The starting design was an 88-residue minibinder that lay with two helices against a Knr4/Smi1-like domain-containing protein from Vibrio.

Target sequence: MNIKLERTGRTIALDDLFDLEGIIGFDLPEQFKNFYLKNNGGVPNPNHFPAHKEFDPICISSFLCVKYPCGTENNIEDTYQKGVRKNYLPSDLLPFAVDWGGNYICINKINEIFFYSVDRWCEDLDNHESINRNKRFICQSFEDFINSLVDEDEAYD

Starting binder sequence: SEKKREREKRFLKAVAKYFRRLMDEIEEDSPDDIPFMFAKLKELREIFYELVAIYKGKGNDEVDEILEELEEEVEERYFRVKEELERQ

The predicted pose of the binder on its target:
């Protein structure tokens, strides 16, 4: 597994990840924490999660940074808190990356990885139905997600 | 190919929508913090021109049109905030 991250944020410590866990109300897997200790966010290369089932590849814009914002996005904590407060993100999903359409890649408390579309919010549905419509499972773990990243040419095969 | 042109069009439409949202959020989140807004818009503008270098002028008129329209919006916001920063 050899993704490279560019434009990474300021280095964090393990206590910063414990603070994040306190904010979101669940523990993050060791693979997630070790990744962020080594690379606080940034732009991955390769940057595509390949096509799966009927879905096109996901083209990742960046991994969100813990504590210290980097790039054009807010940090992971503010992104989560704003989404939950404004009722467009369920509290059991932590967004950790964004695609080039502004949609989120999220992790839950059992290390499952989801794509979460913010563009498909429907005012006519209740919150639960809108969340279920906008959420789709993509892989079993953070490590599987990282290990699946490929370049554009391979992603469409 | 026609498939590649259609993929690029869909991608750049999504990017344009995302960049517009980001620019709105930058101005909304800290309306009185001009240096913060400028730093974020400057970075977004740099990223925009990296995309222009990759996608513009490659024979896809629809992509060129999307990028030209987005360029006007990015430049307008960037220079408006830059001018405000320089007044301080």

The binder's Phe11, Val15, Tyr18 and Phe19 on helix 1, with Ile47 and Leu51 on helix 2, gathered around Trp100 in a target loop. Helix 2 also rested on a second target loop, from Gly71 to Glu73, and salt bridges lay around the edges. Every structure and binding outcome here was computed, and none was measured. Each mutant was built on the best design so far, called the template.

As a result of Y18N, E43R and I47E, predicted affinity decreased. The binder's Tyr18 had hydrogen-bonded to the target's Glu73 and lain across Val98, Trp100, Gly101 and Gly102. The shorter Asn18 found the Trp100 backbone but gave up Glu73 and Val98. Arg43 still rested on the target's Gly71 and Thr72, while Glu47 only grazed the Trp100 ring that Ile47 had packed against. Losing nonpolar cover there probably hurt.

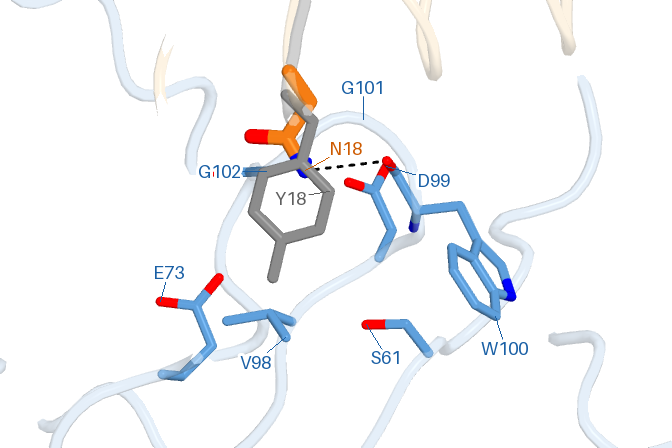
Y18N near the target's Glu73, Val98 and Trp100, with the old side chain in gray, the new one in orange and target residues in blue. Each close-up shows one of several predicted models, with close polar atoms joined by dashes; the text counts only contacts that most of the models share.

With the template as the baseline, A14V and E43Q lowered modelled affinity. Val14 pressed on the target's Gly101, which Ala14 had only brushed, and Gln43 kept Gly71 but lost Thr72. The binder's Lys17 also lost its salt bridge to Asp119, and Tyr18 left Val98. The branched valine may have wedged helix 1 away from its neighboring contacts.

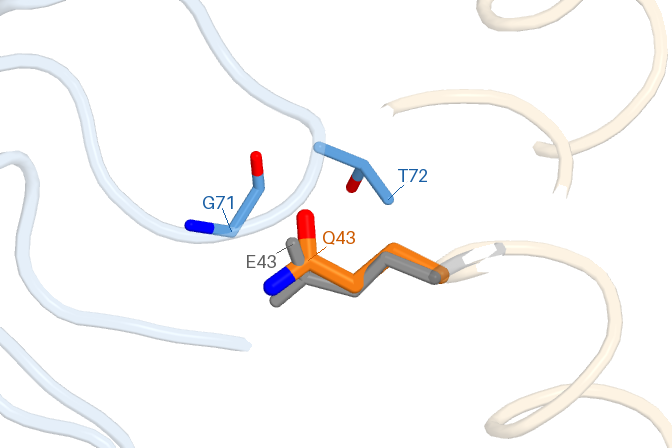
E43Q beside the target's Gly71 and Thr72.

Where F11Y and K17I were made, predicted affinity dropped steeply. The mutant could not be placed reliably on the target, so only the old contacts offered clues. Phe11 had packed against the target's Cys59 and Trp100, a nonpolar spot where a hydroxyl might lack a partner. Isoleucine could not replace the charge that paired Lys17 with the target's Asp119.

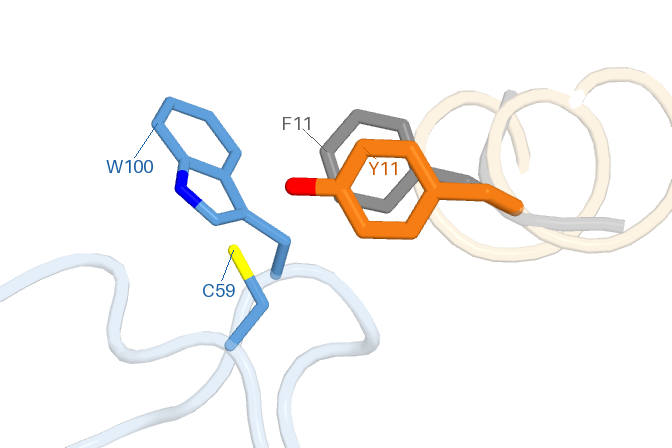
F11Y, laid onto the template's pose, with the target's Cys59 and Trp100.

When R7H and E50D were introduced, the modelled complex was much weaker. The binder's His7 packed on the target's Tyr156, as arginine had. Asp50, a carbon shorter than glutamate, no longer formed the salt bridge to the target's own Arg7. Reach may have mattered as much as charge, although the histidine could have shared the blame.

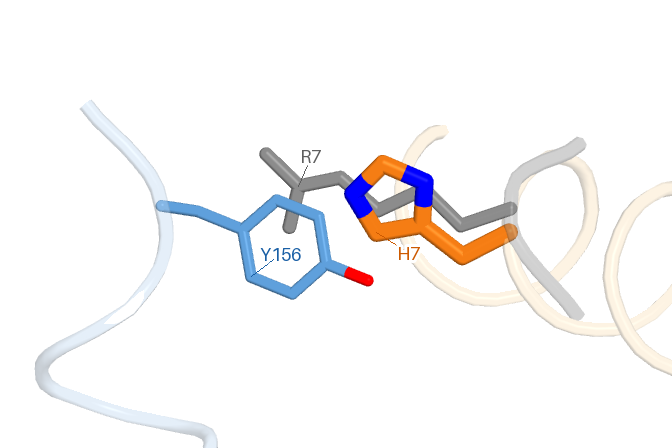
R7H against the target's Tyr156.

Predicted affinity after Y18Q and F19M stood far below that of the template. No dependable binding pose emerged. Both original rings had packed on the target's Trp100, and Tyr18 had also covered the adjoining glycines. Flexible side chains were probably poor substitutes for those broad, rigid faces.

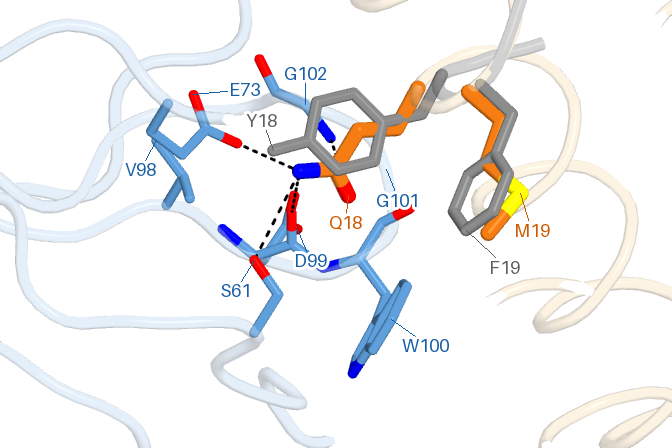
Y18Q and F19M with the target's Glu73, Val98 and Trp100 to Gly102.

The Y18W, F19S and E50L mutant sharply reduced predicted binding. Trp18 covered much of the tyrosine's footprint and reached the target's Ser61, but lost the hydrogen bond to Glu73. Ser19 fell out of contact with Trp100, and Leu50 could not pair with the target's Arg7. A larger ring at position 18 did not make up for these losses, and its own effect could not be separated from them.

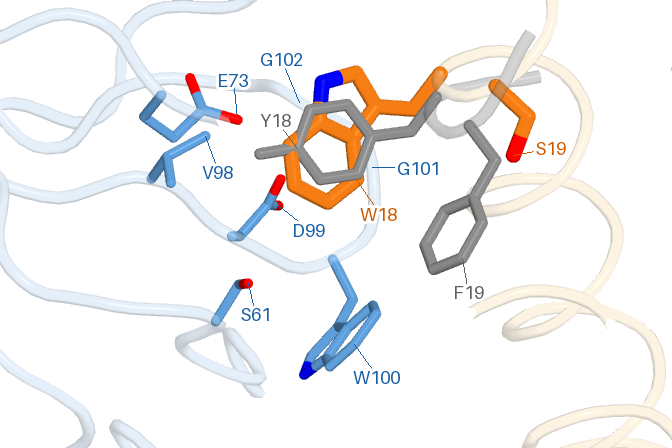
Y18W and F19S with the target's Ser61, Glu73 and Trp100.

As a result of F19Q, E43Q and L51V, computed affinity decreased. The polar Gln19 scarcely met the target's Trp100, whereas Val51 still packed against it. Gln43 again lost Thr72, and the binder's Tyr18 stopped packing on Glu73. The result fitted a preference for a large nonpolar side chain at position 19, without isolating it.

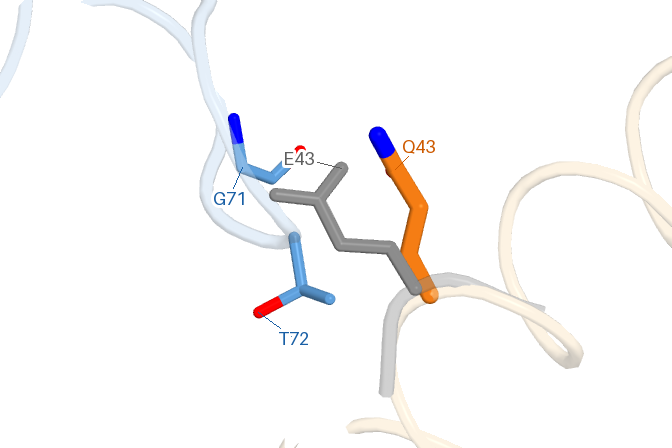
E43Q next to the target's Gly71 and Thr72.

Against the template, R7I and A14D greatly lowered predicted affinity. Ile7 stayed on the target's Tyr156, and Asp14 only skimmed Trp100 and Gly101, as alanine had. The contacts did not explain so large a drop. One possibility was that both mutations made the binder more negative opposite an acidic target, with Asp14 placing an unpaired charge beside the tryptophan loop.

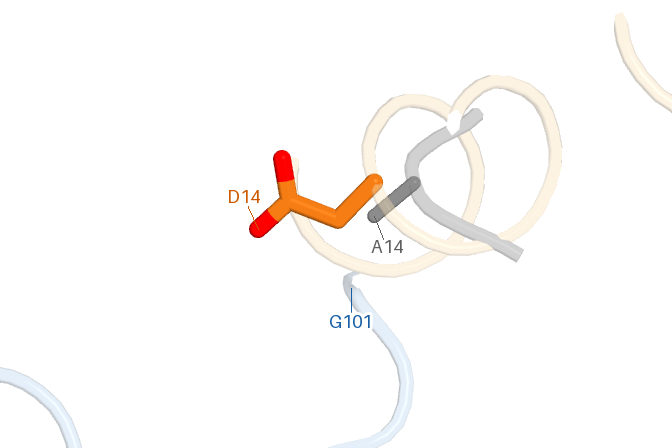
A14D near the target's Gly101.

Where V15R and K40V were made, modelled affinity fell a long way. Arg15 still touched the target's Trp100 and gained a hydrogen bond to Ser61, but the binder's Phe19 and Ile47 both came off Trp100. The long, charged side chain may have disrupted that nonpolar cluster. Val40 kept its packing on the target's Thr72 but could not make the hydrogen bonds that lysine had donated to the backbone of Gly71 and Glu73.

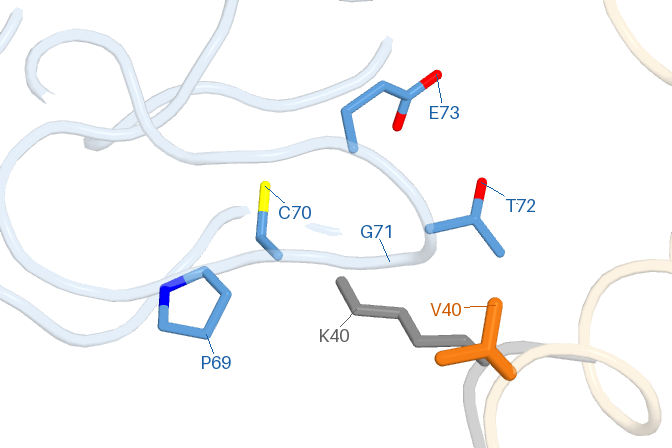
K40V beside the target's loop from Pro69 to Glu73.

When Y18I and L51I were introduced, the predicted complex was far weaker, and its arrangement was uncertain. Both positions had packed on the target's Trp100. Isoleucine kept them nonpolar, but at position 18 it offered neither a flat ring to lay over the glycines nor a hydroxyl for Glu73. Hydrophobicity alone seemed insufficient.

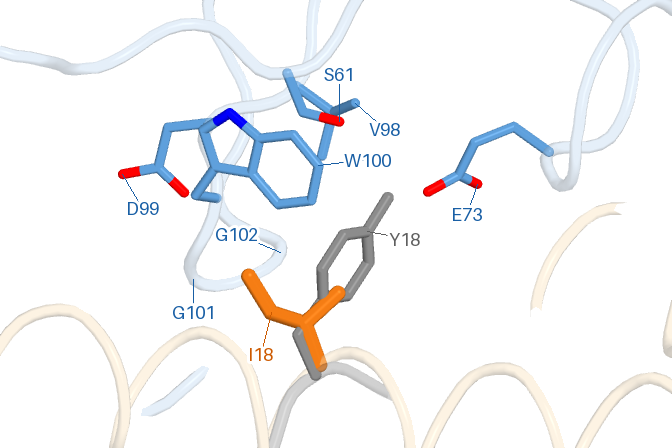
Y18I, laid onto the template's pose, with the target's Glu73, Val98 and Trp100 to Gly102.

Computed affinity after E25A and L44M stood below that of the template. Ala25, like the glutamate before it, made only glancing contact with the target's Lys82, and Met44 took over leucine's packing on Thr72. The contacts gave no clear reason, though removing an acid near that lysine might have cost some attraction.

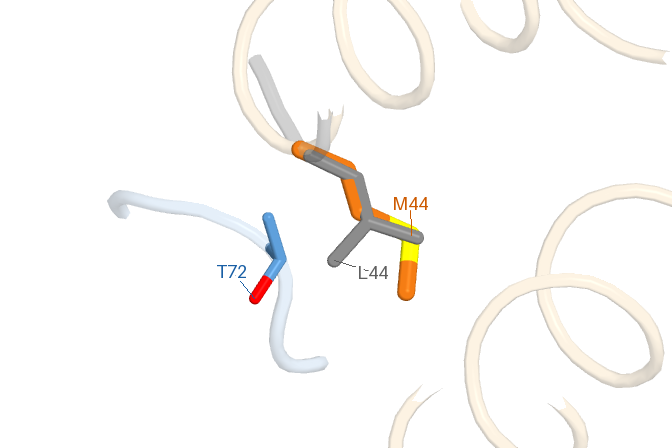
L44M against the target's Thr72.

The A14N and K17E mutant reduced predicted binding. Asn14 gained nothing over alanine at the target's Trp100 and Gly101. Reversing the charge at position 17 removed the salt bridge to the target's Asp119 and left no lasting contact in its place, which was the more evident cost.

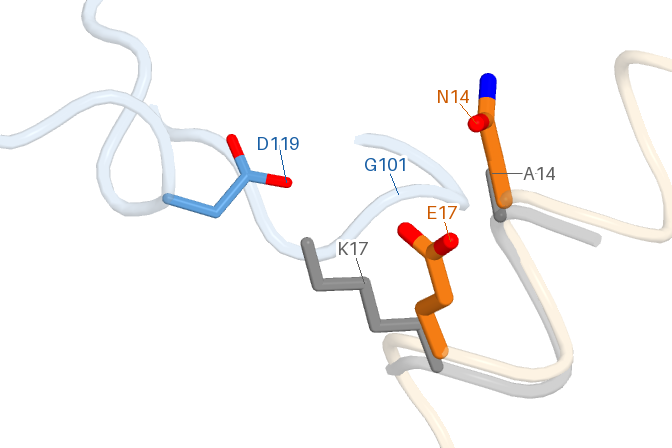
A14N and K17E with the target's Gly101 and Asp119.

As a result of E25D and E46R, predicted affinity increased. Asp25 formed a salt bridge with the target's Lys82, which the longer glutamate had hardly reached, so the shorter acid apparently placed its charge better. Arg46, at a previously uninvolved position, came close to the target's Arg7, a like-charge pairing that would normally be unfavorable. The new bridge was the likelier source of the gain, though neither mutation was tried alone. Both were carried into the new template.

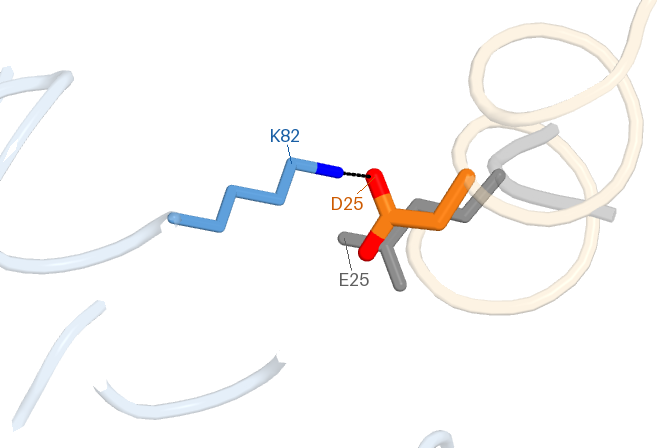
E25D with the target's Lys82.

Relative to this new template, E43T and E50Y lowered modelled affinity. Thr43 still packed on the target's Gly71 and Thr72, but the binder's Lys40 lost its hydrogen bond to the Gly71 backbone. Tyr50 gave up the salt bridge to the target's Arg7 and found no other partner. The binder's Arg46 no longer sat close to that arginine, yet any relief from repulsion was apparently outweighed.

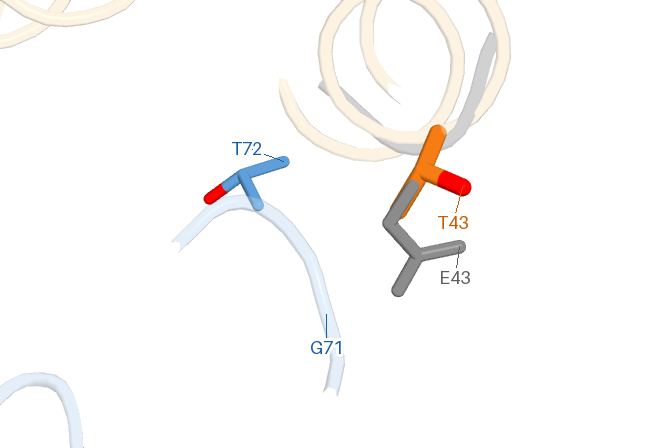
E43T beside the target's Gly71 and Thr72.

Where L22I, D25S and D29E were made, predicted affinity slipped. Ile22 remained at the margin of the target's Thr72 and Glu73, and Glu29 preserved both the hydrogen bond to Asn74 and the salt bridge to Lys82 that Asp29 made in the template. The clear difference was Ser25, which could not form a salt bridge with Lys82. This supported the inference that aspartate at position 25 was useful.

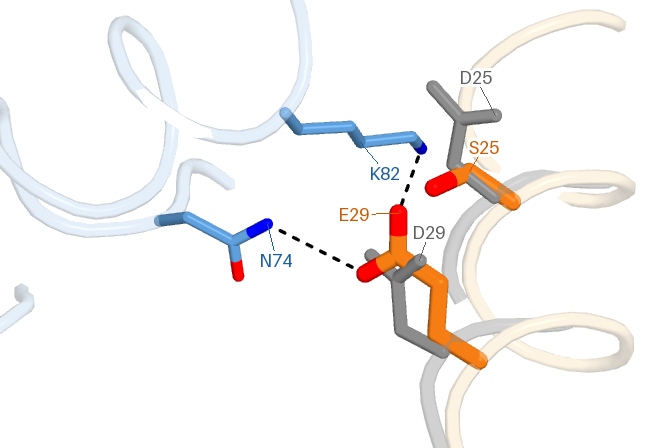
D29E and D25S with the target's Asn74 and Lys82.

When R10K, F36L and I54K were introduced, the modelled complex was tighter. Lys10 kept the salt bridge to the target's Asp56, and positions 36 and 54 had no persistent target contact before or after. The binder's Lys40 traded its backbone hydrogen bonds at Gly71 and Glu73 for one to Asn74, and Leu44 left Thr72. These shifts did not account for the gain; altered helix packing or added positive charge might have contributed. All three mutations joined the template.

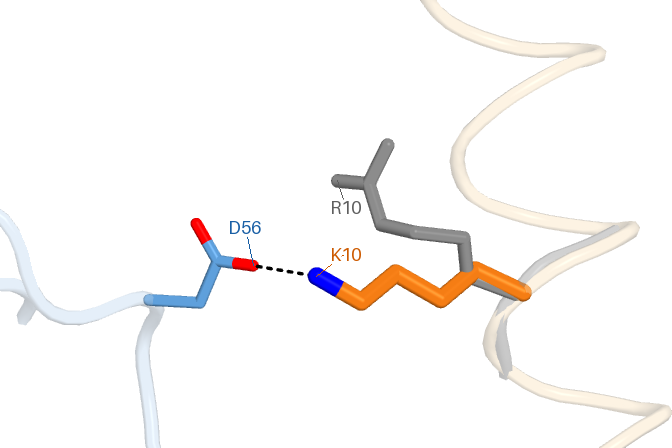
R10K with the target's Asp56.

Predicted affinity after F11L and E43Y stood below that of the template. Leu11 held on to the target's Trp100 but lost Cys59, while Tyr43 extended its packing from Gly71 and Thr72 to the target's Arg7. The binder's Leu44 regained Thr72 as Leu22 lost it, and Glu50 recovered a salt bridge to that arginine that the template lacked. These additions did not compensate, perhaps because leucine filled the space beside Cys59 less well than phenylalanine.

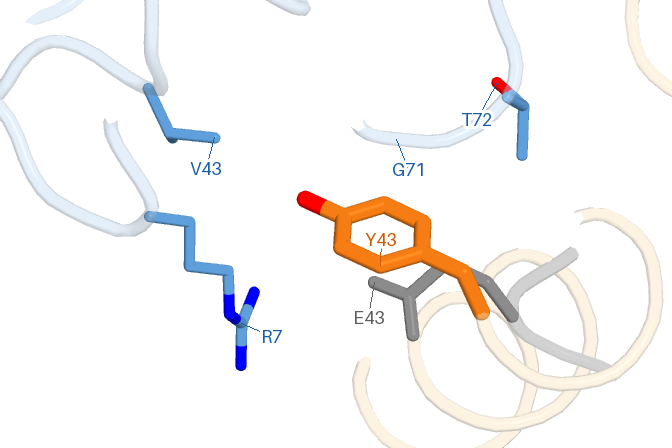
E43Y among the target's Arg7, Val43, Gly71 and Thr72.

The best design overall therefore carried R10K, E25D, F36L, E46R and I54K. It was predicted to bind far better than the starting design, with a confidently modelled interface.

Final binder sequence: SEKKREREKKFLKAVAKYFRRLMDDIEEDSPDDIPLMFAKLKELRRIFYELVAKYKGKGNDEVDEILEELEEEVEERYFRVKEELERQ

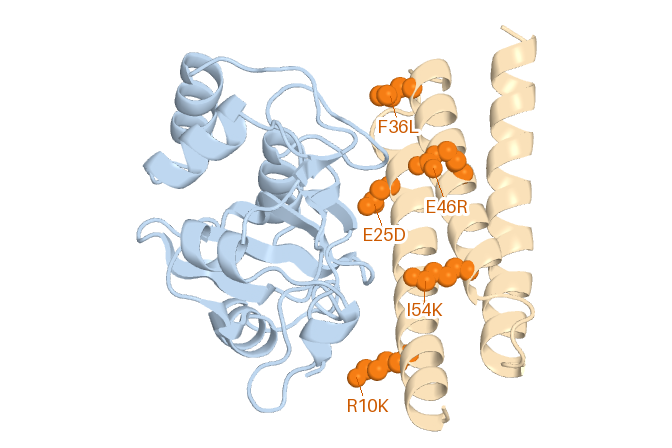
The final complex, with the target in pale blue, the binder in pale orange and the side chains that differ from the start as orange spheres.

For this target, the predictions favored a nonpolar cradle around Trp100, built from the binder's Phe11, Val15, Tyr18, Phe19 and Ile47. Position 11 was best as a phenylalanine that also reached the target's Cys59. Position 18 was best as a tyrosine, with its ring over Val98 and the glycines and its hydroxyl at Glu73. Mutants that put polar or charged side chains into this cluster, or enlarged the adjacent Ala14, all fared worse. Because mutations always came in groups, these preferences remain inferences.

Around that core, the predictions favored complementary charges: lysines at binder positions 10 and 17 for the target's Asp56 and Asp119, and aspartates at 25 and 29 for its Lys82. Arginine at 21 and lysine at 40 supplied hydrogen bonds to the target's Gly102 backbone and Asn74. No mutant replacing the binder's Arg7, Glu43 or Glu50 improved predicted binding, although the Glu50 salt bridge was absent from the final model. The changes to avoid were those that stripped aromatic cover from Trp100 or removed a paired charge, even when they offered a new contact in exchange.